Shaping a nanobody against a DUF4376 domain-containing protein

The starting design is a 113-residue nanobody that meets its target, a DUF4376 domain-containing protein, mainly through its CDR1 and CDR2 loops. All structures and binding outcomes here are predictions from computer models, not measurements. Residues are numbered sequentially along each chain, not by an antibody scheme.

Target: MPSLSKHDPLAIMPATAENITKVADVMQSMLITSKGSLRYTAEDERRMNAILRTLTPGDSTSTTAWKMADNSFVTLTFEELRDLMTEADSLAGPRIVSVFSRAQMLKGKLEAGERVTMRDIASEAWS

Starting design: QVQLQESGGGLVQPGGSLRLSCAASGTLSLIGELGWYRQAPGKERELVASILPANITAYAESVEGRFTISRDNVKNTLYLQMNSLKPEDTAMYYCRDEKSGSWGQGTQVTVSS

Here is the predicted structure of the unmutated complex.
Amino acid sequence: MPSLSKHDPLAIMPATAENITKVADVMQSMLITSKGSLRYTAEDERRMNAILRTLTPGDSTSTTAWKMADNSFVTLTFEELRDLMTEADSLAGPRIVSVFSRAQMLKGKLEAGERVTMRDIASEAWS
Amino acid sequence: QVQLQESGGGLVQPGGSLRLSCAASGTLSLIGELGWYRQAPGKERELVASILPANITAYAESVEGRFTISRDNVKNTLYLQMNSLKPEDTAMYYCRDEKSGSWGQGTQVTVSS
């Protein structure tokens, strides 16, 4: 990651524990999948399961469109949706743990009187 | 890539208000950073306001309490509400999608008595 210039305003703007918690709640559901960035909450899982039941296995013309985290749409067959859900399930646990661990580390810095900034909680910081 | 178009600039008296809009022709990311920048003549372009995931906002000290950044993901639009405008706020204002690095063309805000 390239160094930020000394003129990065986010690097000098303080973040609060509330800011950390709110961003972490959003980022823990954002998975990097083979189809792109996917929001995968419990509600998204329920909707995907419901849609899967409407698709015909083995029929390449039986498809659905799913909105990805970047608001783009991917067109998925039964098998592609099933495979995406399987991938998301395998990624979800580790993602939750990773985001929670970072959020706790950042809050610990605040409790110790150390600086936490808006740059520390920007979307790229949670990779 | 995202194409961005600012609007809402104009001439306003000190103490007045303006609302800038930034319409996107592509998809604005649900998790991406979006920002408003400004550039006064002879000065470097500076970040004025940024919106982060979970709609967490950050502001330059010179505008905090007076400016409010927001976005509408349904309309694919970023806003900057500017209140209590001062002559020092005179500048060309730009929106930016930080992930793509795309800039708008800018909208002029002039605060003059």
């Amino acid at each position: 990651m390239p160094s930020l210039s000394k003129h990065d305003p986010l690097a000098i703007m303080p973040a609060t524990a509330e800011n950390i918690t709110k961003v972490a709640d959003v980022m823990q559901s954002m998975l990097i999948t083979s189809k792109g960035s996917l929001r995968y909450t419990a509600e998204d899982e329920r909707r995907m399961n419901a849609i899967l039941r409407t698709l015909t296995p083995g029929d390449s013309t039986s498809t659905t469109a799913w909105k990805m985290a970047d608001n783009s749409f991917v067109t998925l067959t039964f098998e592609e949706l099933r495979d995406l859900m399987t991938e998301a399930d395998s990624l979800a646990g580790p993602r939750i743990v990773s985001v929670f661990s970072r959020a706790q580390m950042l809050k610990g810095k605040l409790e110790a009187g150390e600086r936490v900034t808006m740059r520390d909680i920007a979307s790229e910081a949670w990779s | 890539q995202v194409q961005l178009q600012e609007s809402g600039g104009g001439l306003v008296q000190p103490g007045g208000s303006l609302r800038l809009s930034c319409a996107a022709s592509g998809t604005l990311s649900l998790i991406g950073e979006l920002g408003w920048y400004r550039q006064a003549p002879g000065k470097e372009r500076e970040l004025v306001a940024s919106i982060l995931p979970a709609n967490i906002t950050a502001y330059a000290e010179s505008v905090e309490g007076r400016f409010t950044i927001s976005r509408d993901n349904v309309k694919n639009t970023l806003y900057l509400q500017m209140n209590s405008l001062k002559p020092e706020d005179t500048a060309m204002y730009y929106c930016r999608d930080e992930k793509s690095g795309s800039w708008g063309q800018g909208t002029q805000v002039t605060v003059s008595s």

The binder's CDR1 lies along target A69 to N71 and reaches M27 and M30, while its E33 forms a salt bridge with target R119. CDR2 covers a largely nonpolar helical surface that includes target V23, V26, M27, M118 and I121. Each candidate mutates the parent sequence, meaning the best binder so far.

1. Binder E33 pairs with target R119 and rests on A122, while binder L52 contacts target M118, I121 and A122. With E to K at position 33 and L to F at position 52, is binding predicted to be less or more avid? Result: Far less avid, with no reliable placement on the target. Charge reversal beside R119 or crowding by the ring could be responsible.

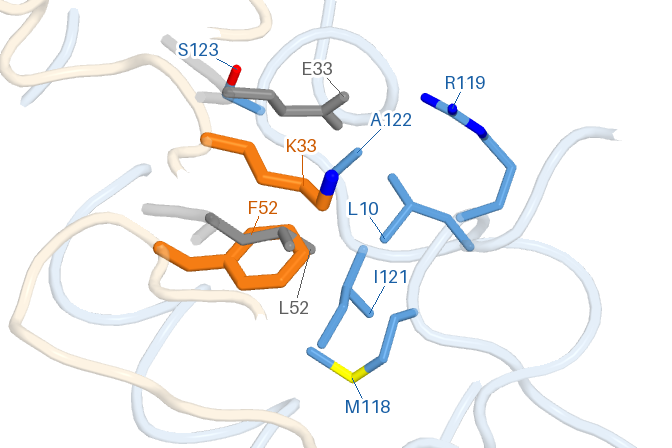
E to K at position 33 and L to F at position 52 near target M118, R119 and A122, with old side chains gray, new ones orange and target residues blue. In every panel, a dashed line is a polar contact in that particular model; the discussion ignores those that don't recur across predictions.

2. Binder P53 sits against target V23, M27 and S123, and binder T57 grazes target M118. Would you expect P to A at position 53 with T to K at position 57 to destabilise the complex? Result: No, it is likely stabilised, and both mutations enter the parent sequence. A53 lightly touches target V23, V26 and M27, and K57 only grazes M118. Losing proline may relax the loop, but neither mutation can be credited alone.

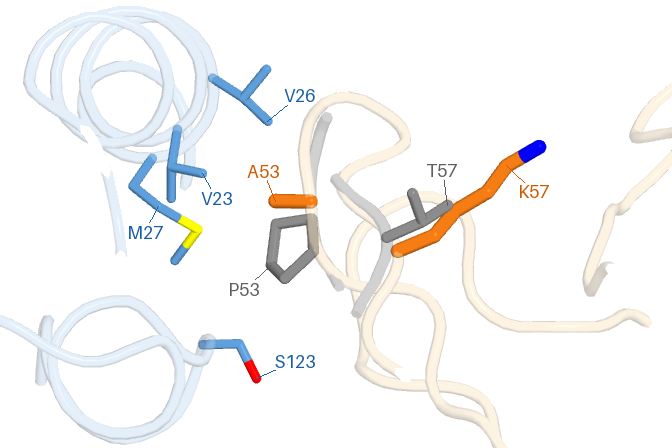
P to A at position 53 and T to K at position 57, with target V23, V26, M27 and S123.

3. Binder I56 rests on target N19 and M118. Is I to P at position 56 likely to harm binding? Result: Yes, likely very harmful, and no dependable bound arrangement emerges. Proline probably both removes packing and distorts CDR2.

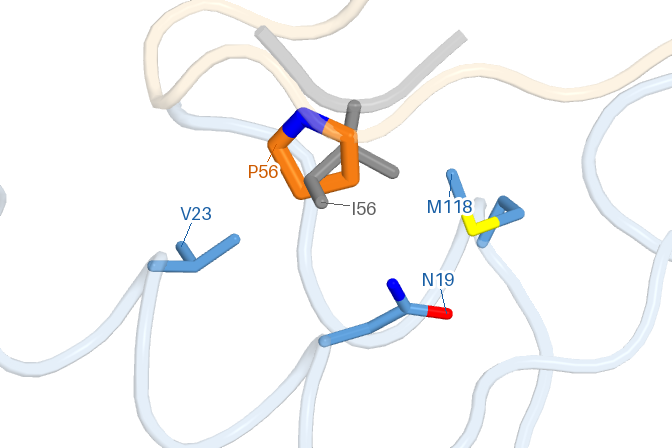
I to P at position 56, with target N19, V23 and M118.

4. Binder G32 just reaches target S123. Should G to T at position 32 go into affinity maturation? Result: Yes; it is predicted to boost binding and joins the parent sequence. T32 makes no lasting target contact, but neighbouring E33 now packs against target A122 and S123 and hydrogen-bonds to the S123 backbone. The R119 salt bridge is lost, as are binder L30's contact with target N71 and binder L52's with target I121. Threonine may help indirectly by restricting the loop's shape.

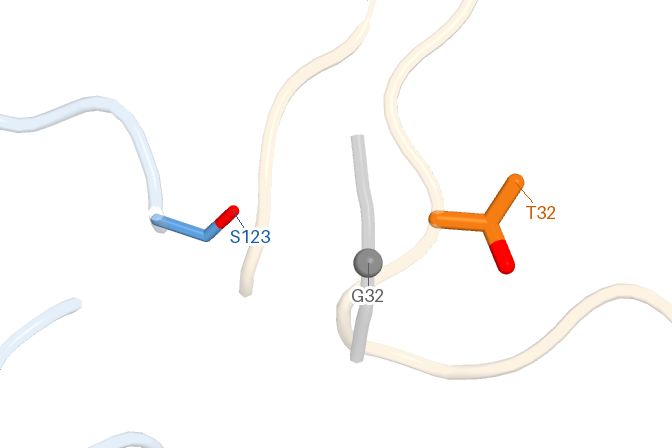
G to T at position 32, with target S123.

5. Binder A53 brushes target V23 and S123. Does A to V at position 53 give less or more avid binding in the model? Result: About equally avid, so the parent sequence stands. Valine packs against target V23, V26, M27 and S123, but binder L28 loses its hydrogen bond to target N71 and binder I56 leaves target V23. Gains and losses may cancel.

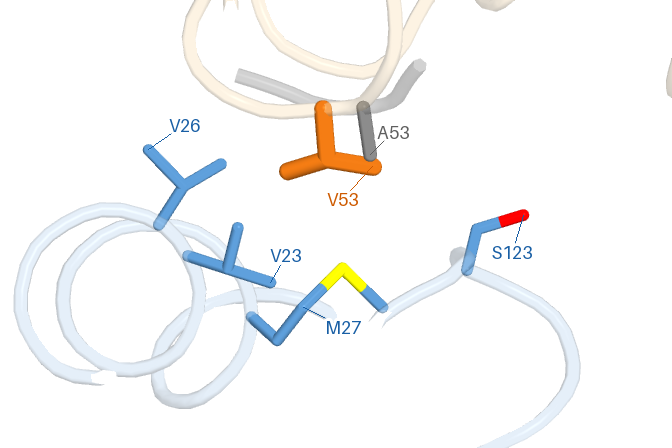
A to V at position 53, with target V23, V26, M27 and S123.

6. Binder S29 lightly touches target A69 and N71. Would you expect S to G at position 29 to destabilise the complex? Result: No, stability likely stays about the same, and the mutation is left out. Glycine still grazes N71, and the serine side chain apparently adds little here.

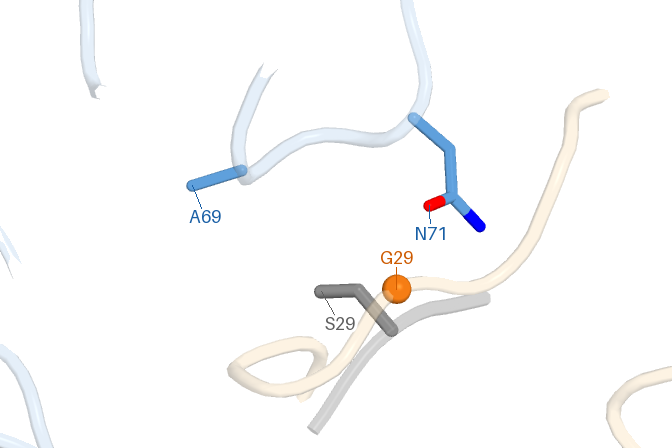
S to G at position 29, with target A69 and N71.

7. Binder R96, in CDR3, skims target L4. Is R to L at position 96 likely to harm binding? Result: No, likely neutral, and the parent sequence keeps arginine. Leucine has no consistent target contact, suggesting a peripheral position.

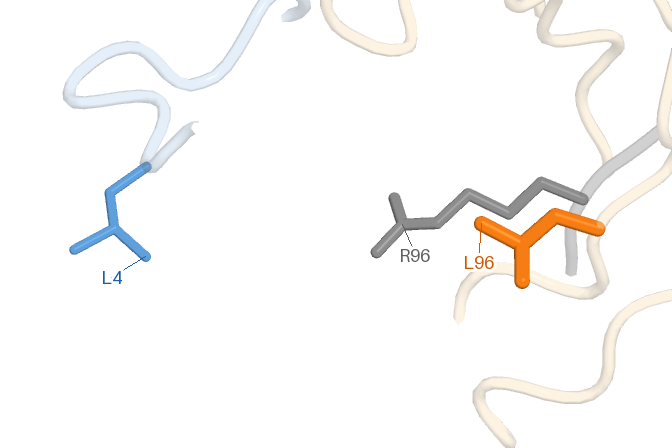
R to L at position 96, with target L4.

8. Binder I31 lies against target M30, and binder K99 grazes target S123. Should I to L at position 31 with K to E at position 99 go into affinity maturation? Result: No; the pair is predicted to undermine binding. L31 reaches target M27 as well as M30, and binder S29 gains target D70. However, E99 has no steady partner and binder A54 loses target K22. The contacts do not reveal which mutation is costly.

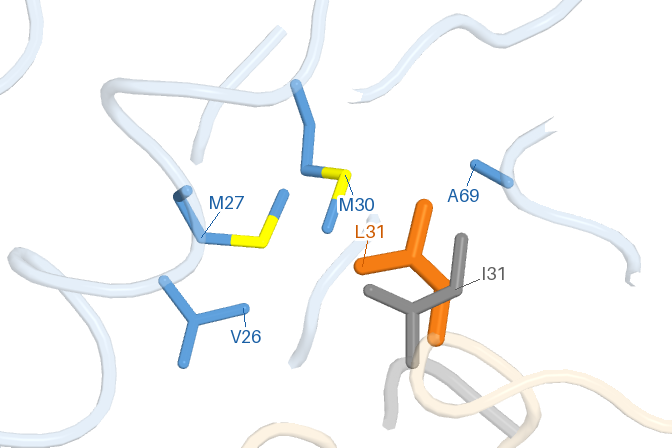
I to L at position 31, with target V26, M27, M30 and A69.

9. Binder T27 rests on target N71, and binder I56 on target N19, K22, V23 and M118. With T to H at position 27 and I to T at position 56, is predicted binding less or more avid? Result: Less avid. H27 keeps N71, but T56 loses K22 and binder A54 loses target V23. Smaller, more polar threonine may cover this patch poorly, though histidine could share the blame.

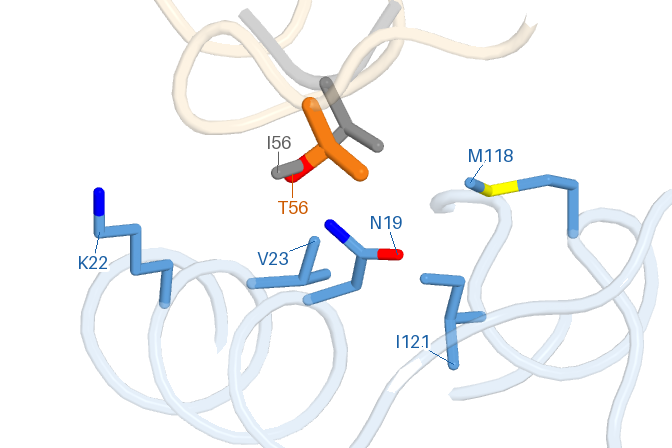
I to T at position 56, with target N19, K22, V23, M118 and I121.

10. Binder L52 sits against target M118. Would you expect L to Y at position 52 to destabilise the complex? Result: Yes, likely severely, and the binder finds no convincing position. A large ring with a polar tip probably fits this nonpolar site badly.

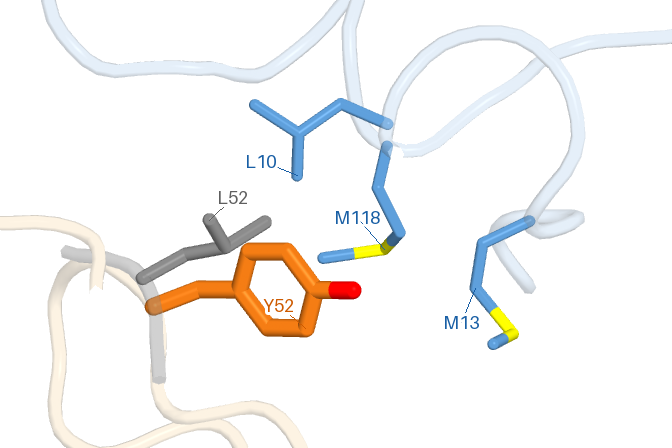
L to Y at position 52, with target L10, M13 and M118.

11. Binder E33 packs against target A122 and S123 and hydrogen-bonds to S123, including its backbone. Is E to K at position 33, on its own, likely to harm binding? Result: Yes, likely very harmful, with no reliable complex modelled. Lysine cannot accept hydrogen bonds as glutamate does, and nearby target R119 may repel it. This mutation could by itself account for the first candidate's outcome.

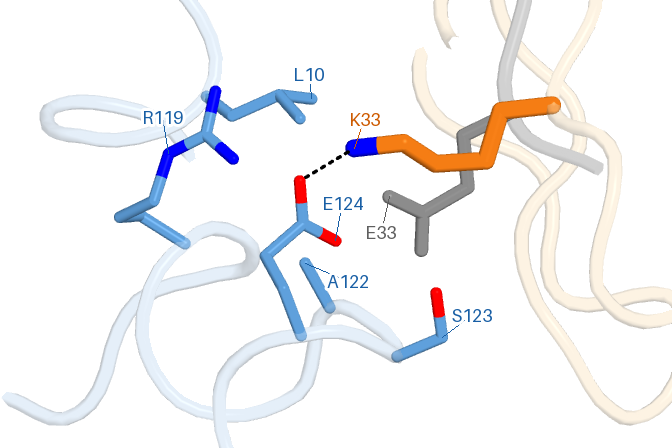
E to K at position 33, with target R119, A122, S123 and E124.

12. Binder A53 brushes target V23 and S123. Should A to S at position 53 go into affinity maturation? Result: No; it is predicted to undermine binding greatly. Serine lightly touches target V23, M27 and S123, and binder S29 gains a hydrogen bond to the target A69 backbone, so contacts alone do not explain the drop. Since valine is tolerated, the cost may come from burying a hydroxyl among nonpolar residues.

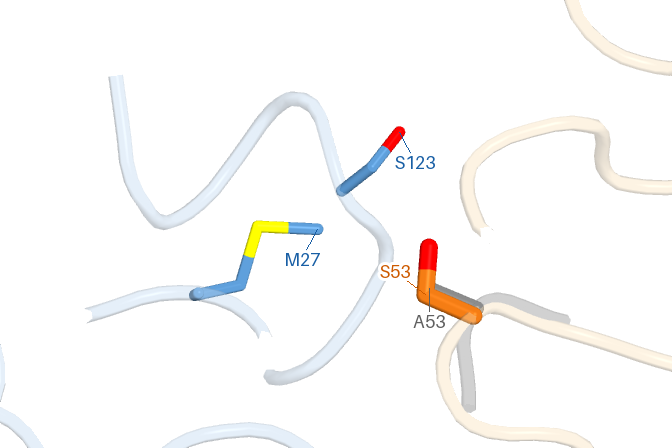
A to S at position 53, with target M27 and S123.

13. Binder L52 contacts target M118, and binder A53 skims target V23 and S123. With L to R at position 52 and A to G at position 53, is binding expected to be less or more avid? Result: Far less avid, without a trustworthy bound arrangement. A charge against methionine, a looser loop, or both could be the cause.

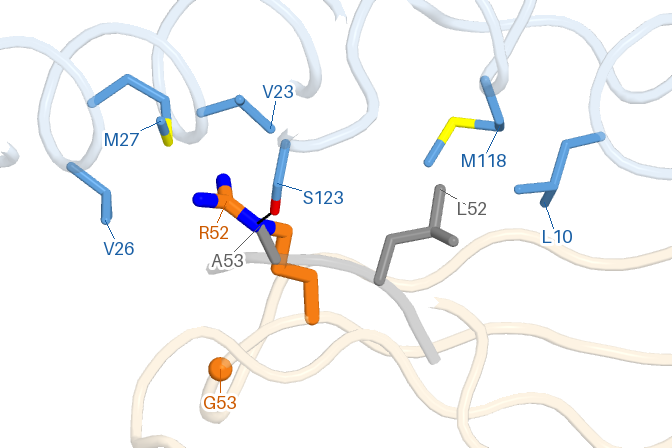
L to R at position 52 and A to G at position 53, with target V23, M27, M118 and S123.

14. Binder L28 hydrogen-bonds through its backbone to target N71, and binder L52 rests on target M118. Would you expect L to K at position 28 with L to I at position 52 to destabilise the complex? Result: Yes, likely severely, and no clear placement emerges. Lysine might unsettle CDR1, or isoleucine's branching might fit poorly; the two effects cannot be separated.

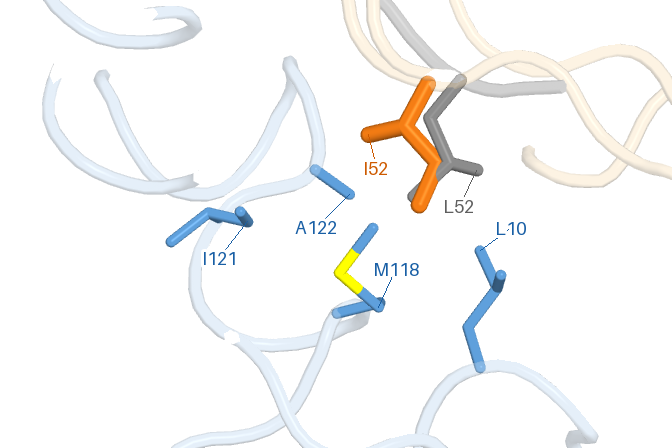
L to I at position 52, with target L10, M118, I121 and A122.

15. Binder A54 nestles against target K22, V23 and V26. Is A to L at position 54 likely to harm binding? Result: Yes, likely very harmful, leaving no dependable model of the complex. Alanine already lies close to this helix, so leucine probably has no room.

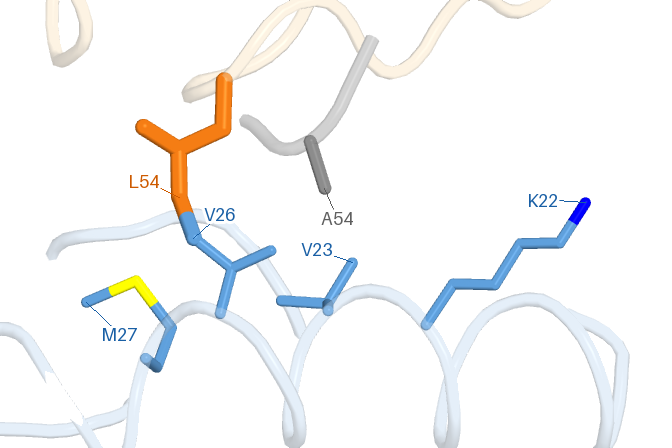
A to L at position 54, with target K22, V23, V26 and M27.

16. Binder Y59 grazes target M13. Should Y to I at position 59 go into affinity maturation? Result: Yes; it is predicted to boost binding and enters the parent sequence. I59 itself still only grazes M13, but binder A58 now packs against that methionine and binder K99 hydrogen-bonds to target S123, while binder I56 loses target V23. The smaller side chain may let the binder settle closer to M13.

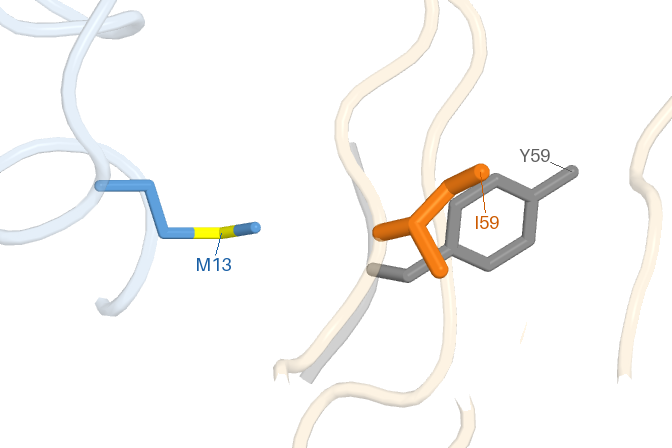
Y to I at position 59, with target M13.

17. Binder I56 contacts target N19, K22 and M118. Does I to L at position 56 give less or more avid binding in the model? Result: Less avid, so isoleucine stays. Leucine keeps N19 and K22 and gains target V23 and I121, but loses M118, and binder A58 loses target M13. Shape seems to matter here as well as nonpolar character.

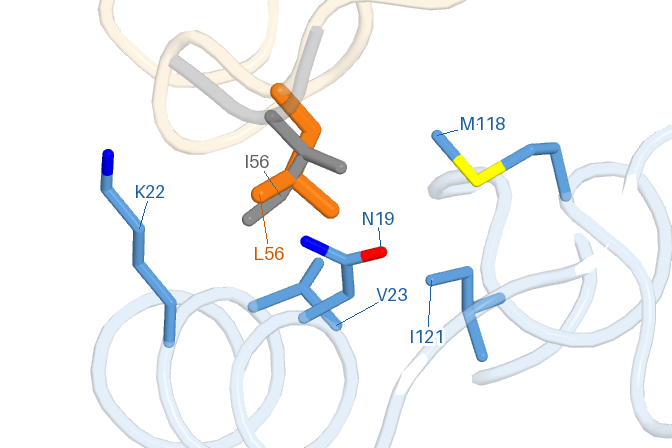
I to L at position 56, with target N19, K22, V23, M118 and I121.

The best design is candidate 16, carrying G to T at position 32, P to A at position 53, T to K at position 57 and Y to I at position 59. It is predicted to bind far better than the starting design, with moderate confidence in the modelled interface.

Final design: QVQLQESGGGLVQPGGSLRLSCAASGTLSLITELGWYRQAPGKERELVASILAANIKAIAESVEGRFTISRDNVKNTLYLQMNSLKPEDTAMYYCRDEKSGSWGQGTQVTVSS

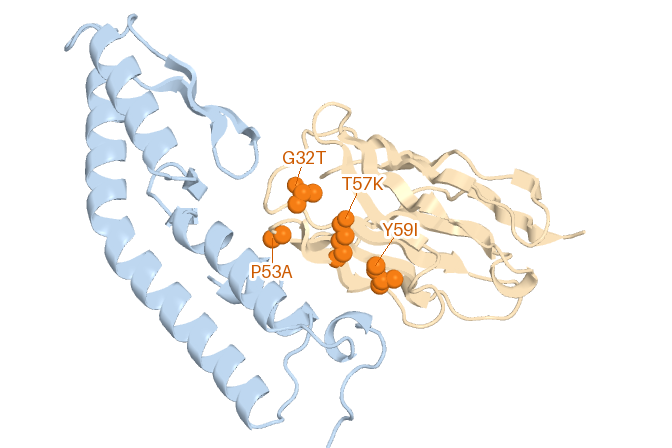
The whole final complex, with the target pale blue, the binder pale orange and side chains that differ from the start as orange spheres.

What does this target want from a binder? The predictions favor a closely fitted, nonpolar CDR2: leucine at 52 against target M118, alanine or valine at 53, alanine at 54 against target V23 and V26, and isoleucine at 56 across target N19, K22 and M118. They also favor isoleucine over tyrosine at 59, with binder L47 and A58 resting on target M13.

In CDR1, they favor threonine at 32 beside a glutamate at 33 that hydrogen-bonds to target S123. Binder residues 27 to 29 supply hydrogen bonds to target N71 and A69, while binder L30 and I31 cover target V26 and M30, respectively. The tested mutations at 29 and 96 make little predicted difference. The models argue against lysine at 33, tyrosine at 52, serine at 53, leucine at 54, and proline or leucine at 56.